Computed design of a nanobody against a DUF3768 domain-containing protein

A tryptophan in a short strand is the most distinctive residue of this binding site. It belongs to a DUF3768 domain-containing protein from Caulobacter, the target here, and the binder is a nanobody. Structures and outcomes alike are computed, not measured: every effect reported rests on how a structure prediction model scores the interface, and whether any design really binds is unknown.

Target sequence: MTTIDASPVRELNDRFRMEVDHTLGRWVITSALNAKGPLFVQRACRAVQTFTAFGPENDPFGEHDCATLTLDNEAIIWKIDTYLDAEMKYAADHPEDPKRSYRVMTVMLSSDY
Starting binder sequence: QVQLQESGGGLVQAGGSLRLSCAASGSSTYILYDGWYRQAPGKEREQVAGIIINGKLRYADSVKGRFTISRDNDTVYLQMNSLKPEDTAVYYCAAYPLVVLGSGPDTEYWGQGTQVTVSS

This is the structural model for those sequences.
Amino acid sequence: MTTIDASPVRELNDRFRMEVDHTLGRWVITSALNAKGPLFVQRACRAVQTFTAFGPENDPFGEHDCATLTLDNEAIIWKIDTYLDAEMKYAADHPEDPKRSYRVMTVMLSSDY
Amino acid sequence: QVQLQESGGGLVQAGGSLRLSCAASGSSTYILYDGWYRQAPGKEREQVAGIIINGKLRYADSVKGRFTISRDNDTVYLQMNSLKPEDTAVYYCAAYPLVVLGSGPDTEYWGQGTQVTVSS
């Protein structure tokens, strides 16, 4: 539990991850994760949506923008990158403003990292 | 590729009901979000309802309690009850896929739209 008010960036990251708010960006997976098959891919995405095990060790800035989870003894890594726009060339200057930022969620196997 | 086709639109009196259908066809693709959108003349397209891959449902405030989104296999439905003239619009279904890195640019899929007209 945090005693600090949620940051605007964390709120957008949580909405993008938990609600799959497509107005904020898009989700992608790696070829290796895709190769695990459709049931595993669906379960991985659902696990990312329901992940809550944030703490100082893995989320020191409280932005809820990346973590690792385990599914069927596989380590799954997910990460949200925030860009200026959909061209994904530059980092967002205003990641807290959904009209001035574009998010990409990447879900991958640890072997992809 | 996924192809989407809407059906079930038409003319209805205020207070009536319509059920829209969105049939999906094409190759297997993981869908993260299925949604219904609408656009009235001169207005921006707005989200009406959606289903997230985990089963969670979302509704615009303006239709909450009157519209119900559901999915049965490859078909997404929008049950519209207690229709008002303000609901008059072209309704579109959309599907937001899970994109595989390196497969090239891929975007959401949209249907062609179906007209709903609510007369008072």

Residues are numbered sequentially along each chain, not by an antibody scheme. The tryptophan is the target's W27, in the strand R26 to I29, with helices on either side. In the starting model, the binder's third loop lies along this strand: V99 and L101 pair with it backbone to backbone, while L98 packs on W27, V28, I29 and C45. Binder residues Y33, Y37 and Y96 gather around the target's H22, Y30 meets P38 and V41, and K56 forms a salt bridge with E19. Below, "the parent sequence" means the best design so far, and each new design starts from it.

1. This design carries the substitutions Y30G, Y33I and Y96V, the first two in the binder's first loop and the last in the third. The target bound by this variant is predicted to associate far less readily than with the parent sequence, which stays in place. In the parent, Y30 packs on the target's P38 and V41, Y33 packs on H22, and Y96 both packs on H22 and hydrogen-bonds to it. The model places none of the replacements with confidence. A likely reason is the loss of three aromatic side chains at once, though no single one can be blamed.

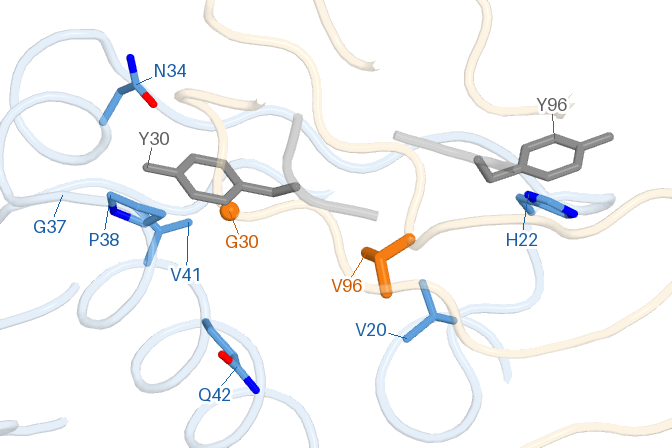
Close-up of Y30G and Y96V, with the old side chains in gray, the new ones in orange, and the target's V20, H22, N34, G37, P38, V41 and Q42 in blue. The close-ups each come from a single predicted structure, whose polar contacts are dashed; some don't hold up in repeat predictions, and the text doesn't count them.

2. The substitutions are Y30Q and L32F in the first loop and L98E in the third. With them introduced, the predicted affinity of the binder for the target falls greatly, and the parent sequence is kept. Before the change, L32 packs on the target's V20, W27 and C45, and L98 covers W27, V28, I29 and C45. Afterwards no reliable placement remains. L98E probably contributes, since it sets a negative charge against a largely nonpolar surface, but the three changes are not separated.

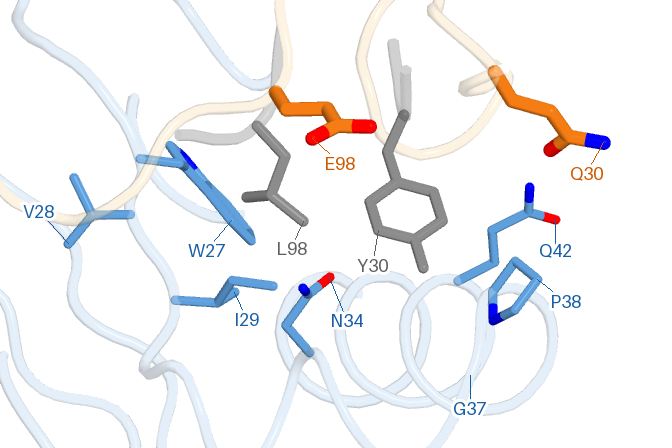
Close-up of L98E and Y30Q, with the variant laid onto the earlier design's pose and the target's W27, V28, I29, N34, G37, P38 and Q42 shown.

3. Two third-loop positions change: Y96F and V99L. With both in place, the target is predicted to be engaged better than by the parent sequence, and the pair is carried forward. F96 gives up the hydrogen bond to the target's H22 but still packs on it, and also reaches R26. L99 keeps the backbone pairing with W27 and I29 and packs on R26 as well as V28. Nearby, the binder's T107 and E108 gain contacts with R26, including a salt bridge from E108. The larger nonpolar side chain at 99 may help by covering more of the strand; the share due to Y96F is unknown.

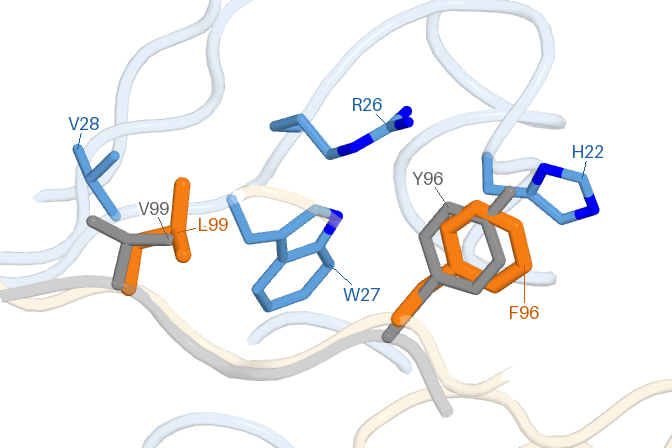
Close-up of V99L and Y96F, with the target's H22, R26, W27 and V28.

4. The substitutions are T29S in the first loop, and I52T and N54S in the second. Their predicted effect on target engagement is a large improvement over the parent sequence, and all three are carried forward. T52 still packs on the target's V20 but no longer on E19. N54 made only slight contact; S54 hydrogen-bonds to Q49, and its backbone hydrogen-bonds to R46. Position 29 has no steady contact in either version. The small polar serine at 54 plausibly suits this polar patch, although the design does not isolate it, and some third-loop packing is lost.

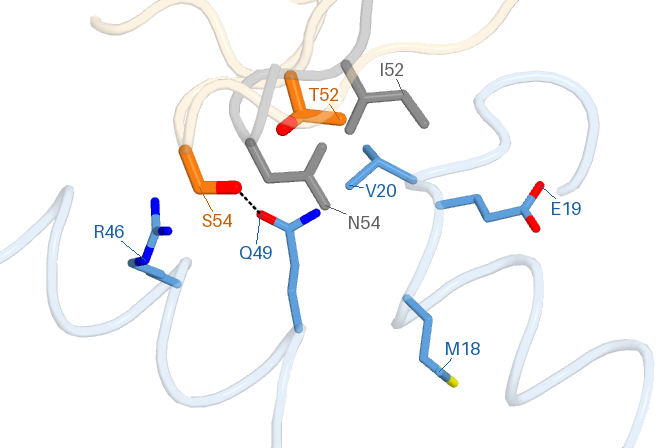
Close-up of I52T and N54S, with the target's M18, E19, V20, R46 and Q49.

5. This design combines K56Y in the second loop with L99E and V100Y in the third. Compared with the parent sequence, it is predicted to produce looser binding, and it is set aside. Y56 packs on the target's E19, and Y100 keeps I29 and N34 but loses S31. E99 gains a salt bridge with the target's R26 while the binder's D106 loses its own. The new charge therefore seems to replace an existing partner of R26 rather than add one.

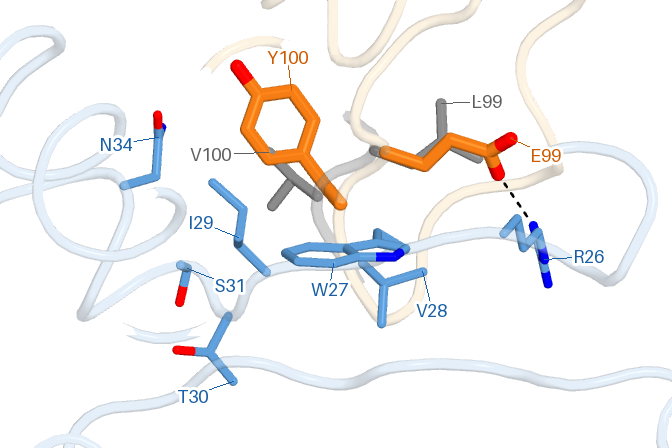
Close-up of L99E and V100Y, with the target's R26, W27, V28, I29, T30, S31 and N34.

6. The substitutions are S54N in the second loop and E108I in the third. The target bound by this variant is predicted to associate far less readily than with the parent sequence, which is retained. S54 had held the target's R46 and Q49 through hydrogen bonds, while E108 had no steady contact. Neither new residue is placed with confidence. Asparagine is also polar, so its greater size may be what fits poorly, but E108I could share the blame.

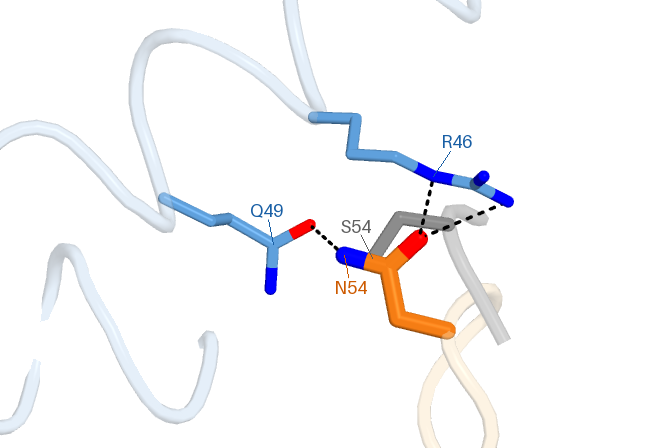
Close-up of S54N, with the target's R46 and Q49.

7. Here I53L and S54N alter the second loop and D106E the third. With these introduced, the predicted affinity for the target falls greatly, and the parent sequence stays. I53 had packed on the target's Q42 and C45, with a backbone hydrogen bond to Q42; L53 only grazes Q42. N54 has weak contact with R46 and Q49 where S54 had hydrogen bonds. E106 loses the salt bridge that D106 made with R26, even though the charge is unchanged. Losses at all three positions fit the outcome without ranking them.

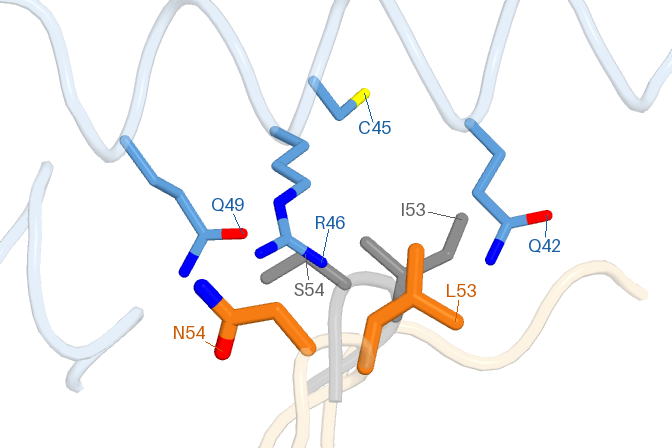
Close-up of I53L and S54N, with the target's Q42, C45, R46 and Q49.

8. Two neighbors in the third loop change: V100Y and L101Q. With both in place, the target is predicted to be engaged far worse than by the parent sequence, and neither is kept. Y100 still packs on the target's I29 and N34, though not S31. Q101 moves its packing from T30 to V28 and preserves the backbone pairing with I29. These contacts do not account for so large a drop; a polar glutamine against nonpolar V28 is one possible cost.

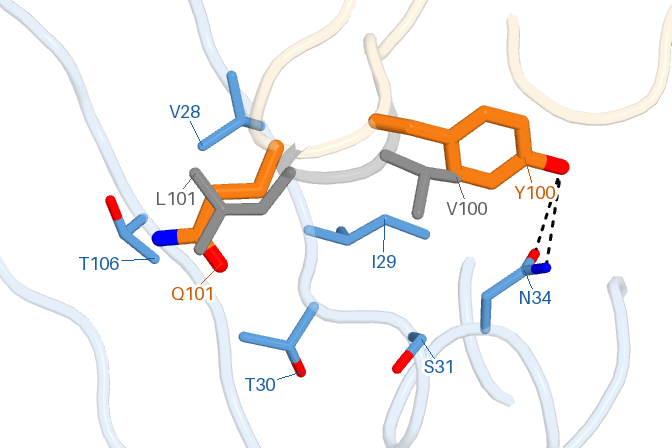
Close-up of L101Q and V100Y, with the target's V28, I29, T30, S31, N34 and T106.

9. The substitutions are Y30S in the first loop and L99F in the third. Their predicted effect on target engagement is comparable to the parent sequence, so the parent is unchanged. Y30 had packed on the target's I29, P38 and V41 and hydrogen-bonded to N34; S30 barely reaches P38 and V41. F99 keeps the backbone pairing and packs on R26 and V28, while the binder's D106 loses R26. The larger aromatic side chain at 99 may offset what the small serine gives up.

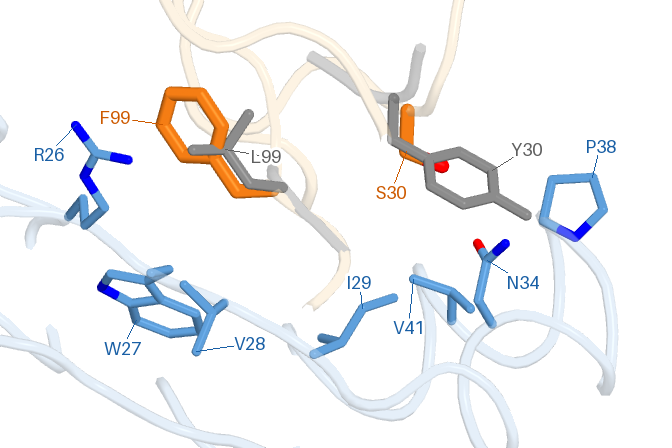
Close-up of L99F and Y30S, with the target's R26, W27, V28, I29, N34, P38 and V41.

10. This design has Y30R in the first loop, and L99S and L101F in the third. Compared with the parent sequence, it is predicted to produce much looser binding, and it is not adopted. R30 has only slight contact with the target's I29 and N34, and none with P38 or V41. S99 retains just its backbone pairing, F101 packs on V28, and D106 loses the target's R26. A positive charge is probably a poor match for nonpolar P38 and V41, but the other two changes may matter as much.

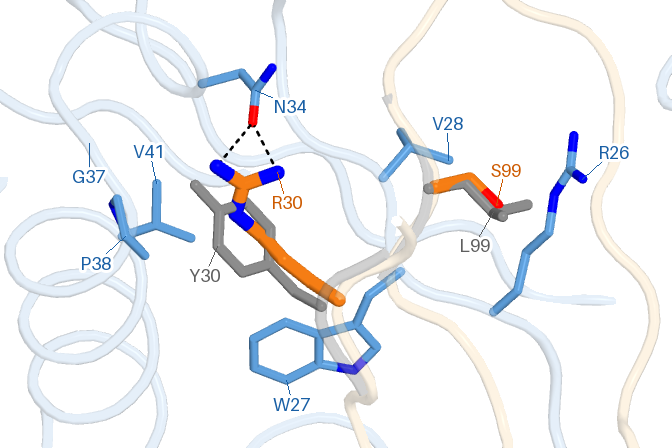
Close-up of L99S and Y30R, with the target's R26, W27, V28, N34, G37, P38 and V41.

11. The substitutions are R58P, beside the second loop's contact residues, and L99Y in the third loop. The target bound by this variant is predicted to associate less readily than with the parent sequence, which remains. R58 had a salt bridge with the target's E19; P58 scarcely meets it. Y99 packs on R26 and V28 and keeps the strand pairing. Since proline carries no charge to answer E19, that loss may outweigh the added packing, though the two changes are not tested apart.

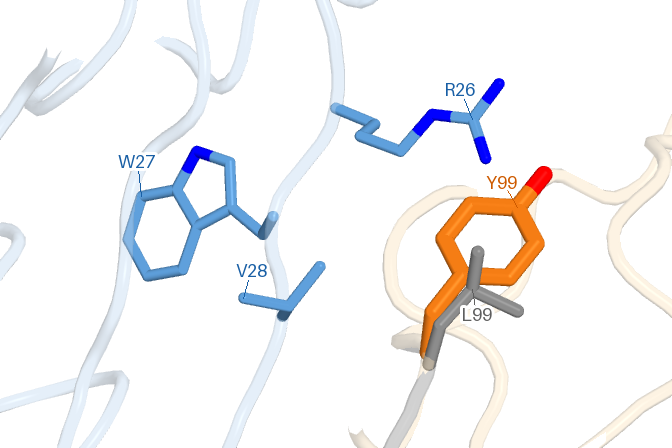
Close-up of L99Y, with the target's R26, W27 and V28.

12. V100G and E108D both fall in the third loop. With them introduced, the predicted affinity for the target falls, and the parent sequence is kept. V100 had packed on the target's I29, S31 and N34, whereas G100 leaves only faint contact with V28 and I29. D108 gains a salt bridge with R26, where E108 had no steady contact. Glycine has no side chain to cover this surface, and the new charge pair apparently does not make up for it.

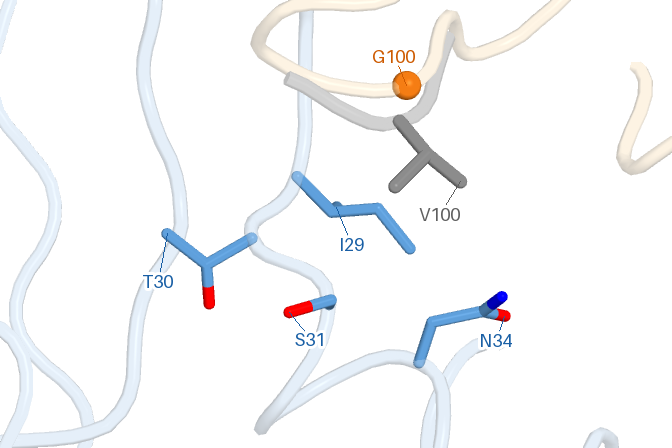
Close-up of V100G, with the target's I29, T30, S31 and N34.

13. The substitutions are S54D and R58N around the second loop and F96Y in the third. With these in place, the target is predicted to be engaged far worse than by the parent sequence, and none is retained. D54 still packs on the target's R46 and hydrogen-bonds to Q49, but the backbone hydrogen bond to R46 is gone. N58 only brushes E19, and Y96 packs on H22 just as F96 did. Neutral asparagine cannot replace the salt bridge from R58, which may be part of the cost.

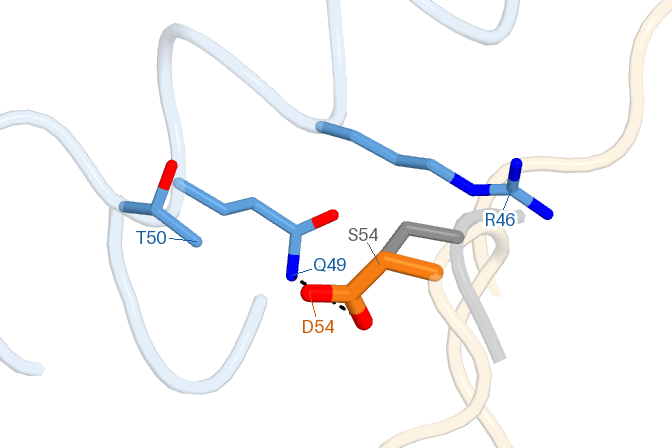
Close-up of S54D, with the target's R46, Q49 and T50.

14. L98V and P105D lie in the third loop. Their predicted effect on target engagement is an improvement over the parent sequence, and both are carried forward. V98 packs on the target's W27, V28 and I29, as L98 did, and adds C45. Position 105 has no steady contact before or after. T52 gains a hydrogen bond to Q49, while I53 loses contacts with Q42 and C45. A shorter nonpolar side chain evidently still suits the modelled strand surface, but the contacts do not show what P105D contributes.

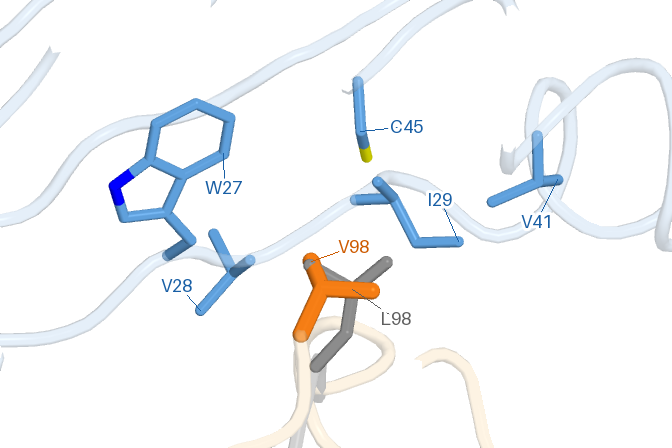
Close-up of L98V, with the target's W27, V28, I29, V41 and C45.

15. This design joins T52L and S54R in the second loop with V98Q in the third. Compared with the parent sequence, it is predicted to produce much looser binding, and it is dropped. T52 had packed on the target's V20 and Q49 and hydrogen-bonded to Q49, S54 had hydrogen-bonded to Q49, and V98 had covered W27, V28, I29 and C45. No replacement has a dependable placement. Polar glutamine in this nonpolar setting is a plausible contributor, not a proven one.

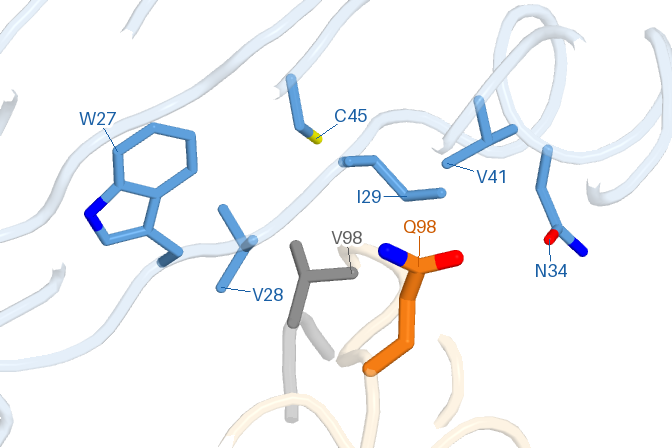
Close-up of V98Q, with the target's W27, V28, I29, N34, V41 and C45.

16. The substitutions are K56L in the second loop and L101A in the third. The target bound by this variant is predicted to associate about as readily as with the parent sequence, which is not replaced. L56 packs on the target's E19 but loses the salt bridge K56 made, and the binder's R58 forms one instead. A101 loses the packing on V28 and keeps the backbone pairing with I29. The substitute positive charge from R58 may explain why so little changes.

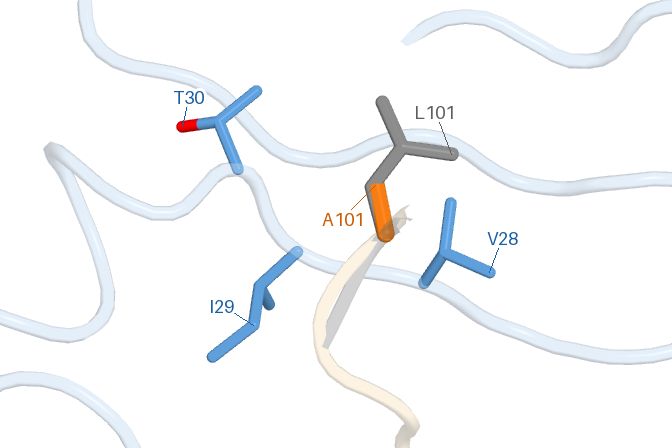
Close-up of L101A, with the target's V28, I29 and T30.

17. T52V alters the second loop and F96Y the third. With both introduced, the predicted affinity for the target falls greatly, and the parent sequence stands. V52 packs on the target's E19 and V20 but loses Q49, to which T52 had hydrogen-bonded. Y96 packs on H22 as F96 did, while V98 loses C45. Valine's side chain cannot hydrogen-bond, which may account for part of the drop; the unchanged packing at 96 explains nothing.

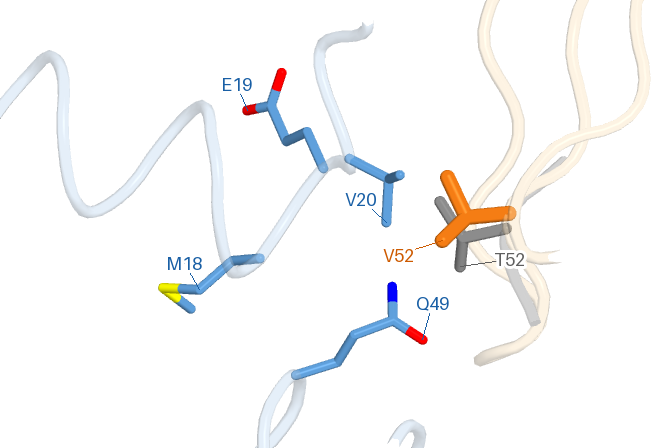
Close-up of T52V, with the target's M18, E19, V20 and Q49.

The overall best is therefore the design reached with L98V and P105D, which also carries Y96F, V99L, T29S, I52T and N54S. It is predicted to bind far better than the starting nanobody.

Final binder sequence: QVQLQESGGGLVQAGGSLRLSCAASGSSSYILYDGWYRQAPGKEREQVAGITISGKLRYADSVKGRFTISRDNDTVYLQMNSLKPEDTAVYYCAAFPVLVLGSGDDTEYWGQGTQVTVSS

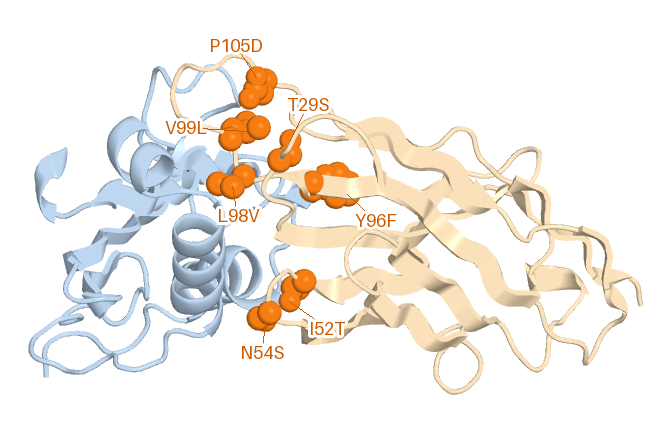
The whole final complex, with the target in pale blue, the binder in pale orange, and the side chains that differ from the start as orange spheres.

What this target wants from a binder, as far as the predictions go, is first a third loop that pairs with the strand from R26 to I29. The backbones at 99 and 101 do the pairing. Position 98 favors a nonpolar side chain against W27, V28, I29 and C45: leucine and valine both serve, while the designs with glutamate or glutamine there lose their confident pose, always alongside other changes. Position 100 favors valine, packed on I29 and N34; the designs with glycine or tyrosine fare worse. At 99, leucine or phenylalanine appears in designs that hold up, and the designs with glutamate, serine or tyrosine do not, though none is tested alone.

Around H22, the predictions favor aromatic side chains, with phenylalanine at 96; both designs that restore tyrosine there fall far behind, each with other changes. Facing Q49, they favor small polar residues, threonine at 52 and serine at 54. Every later design with asparagine, aspartate or arginine at 54, or with leucine or valine at 52, does much worse, again never in isolation. E19 calls for a positive charge, which K56 or R58 can supply.

Some positions look more forgiving. Y30 touches I29, N34, P38 and V41, yet serine there, paired with L99F, costs little; alanine at 101 is likewise tolerated alongside K56L. New acidic partners for R26 bring no gain in the designs that have them. The safest course the predictions favor is to protect the strand pairing and its nonpolar cover, keep the side chains near Q49 small and polar, and test the combined substitutions one at a time.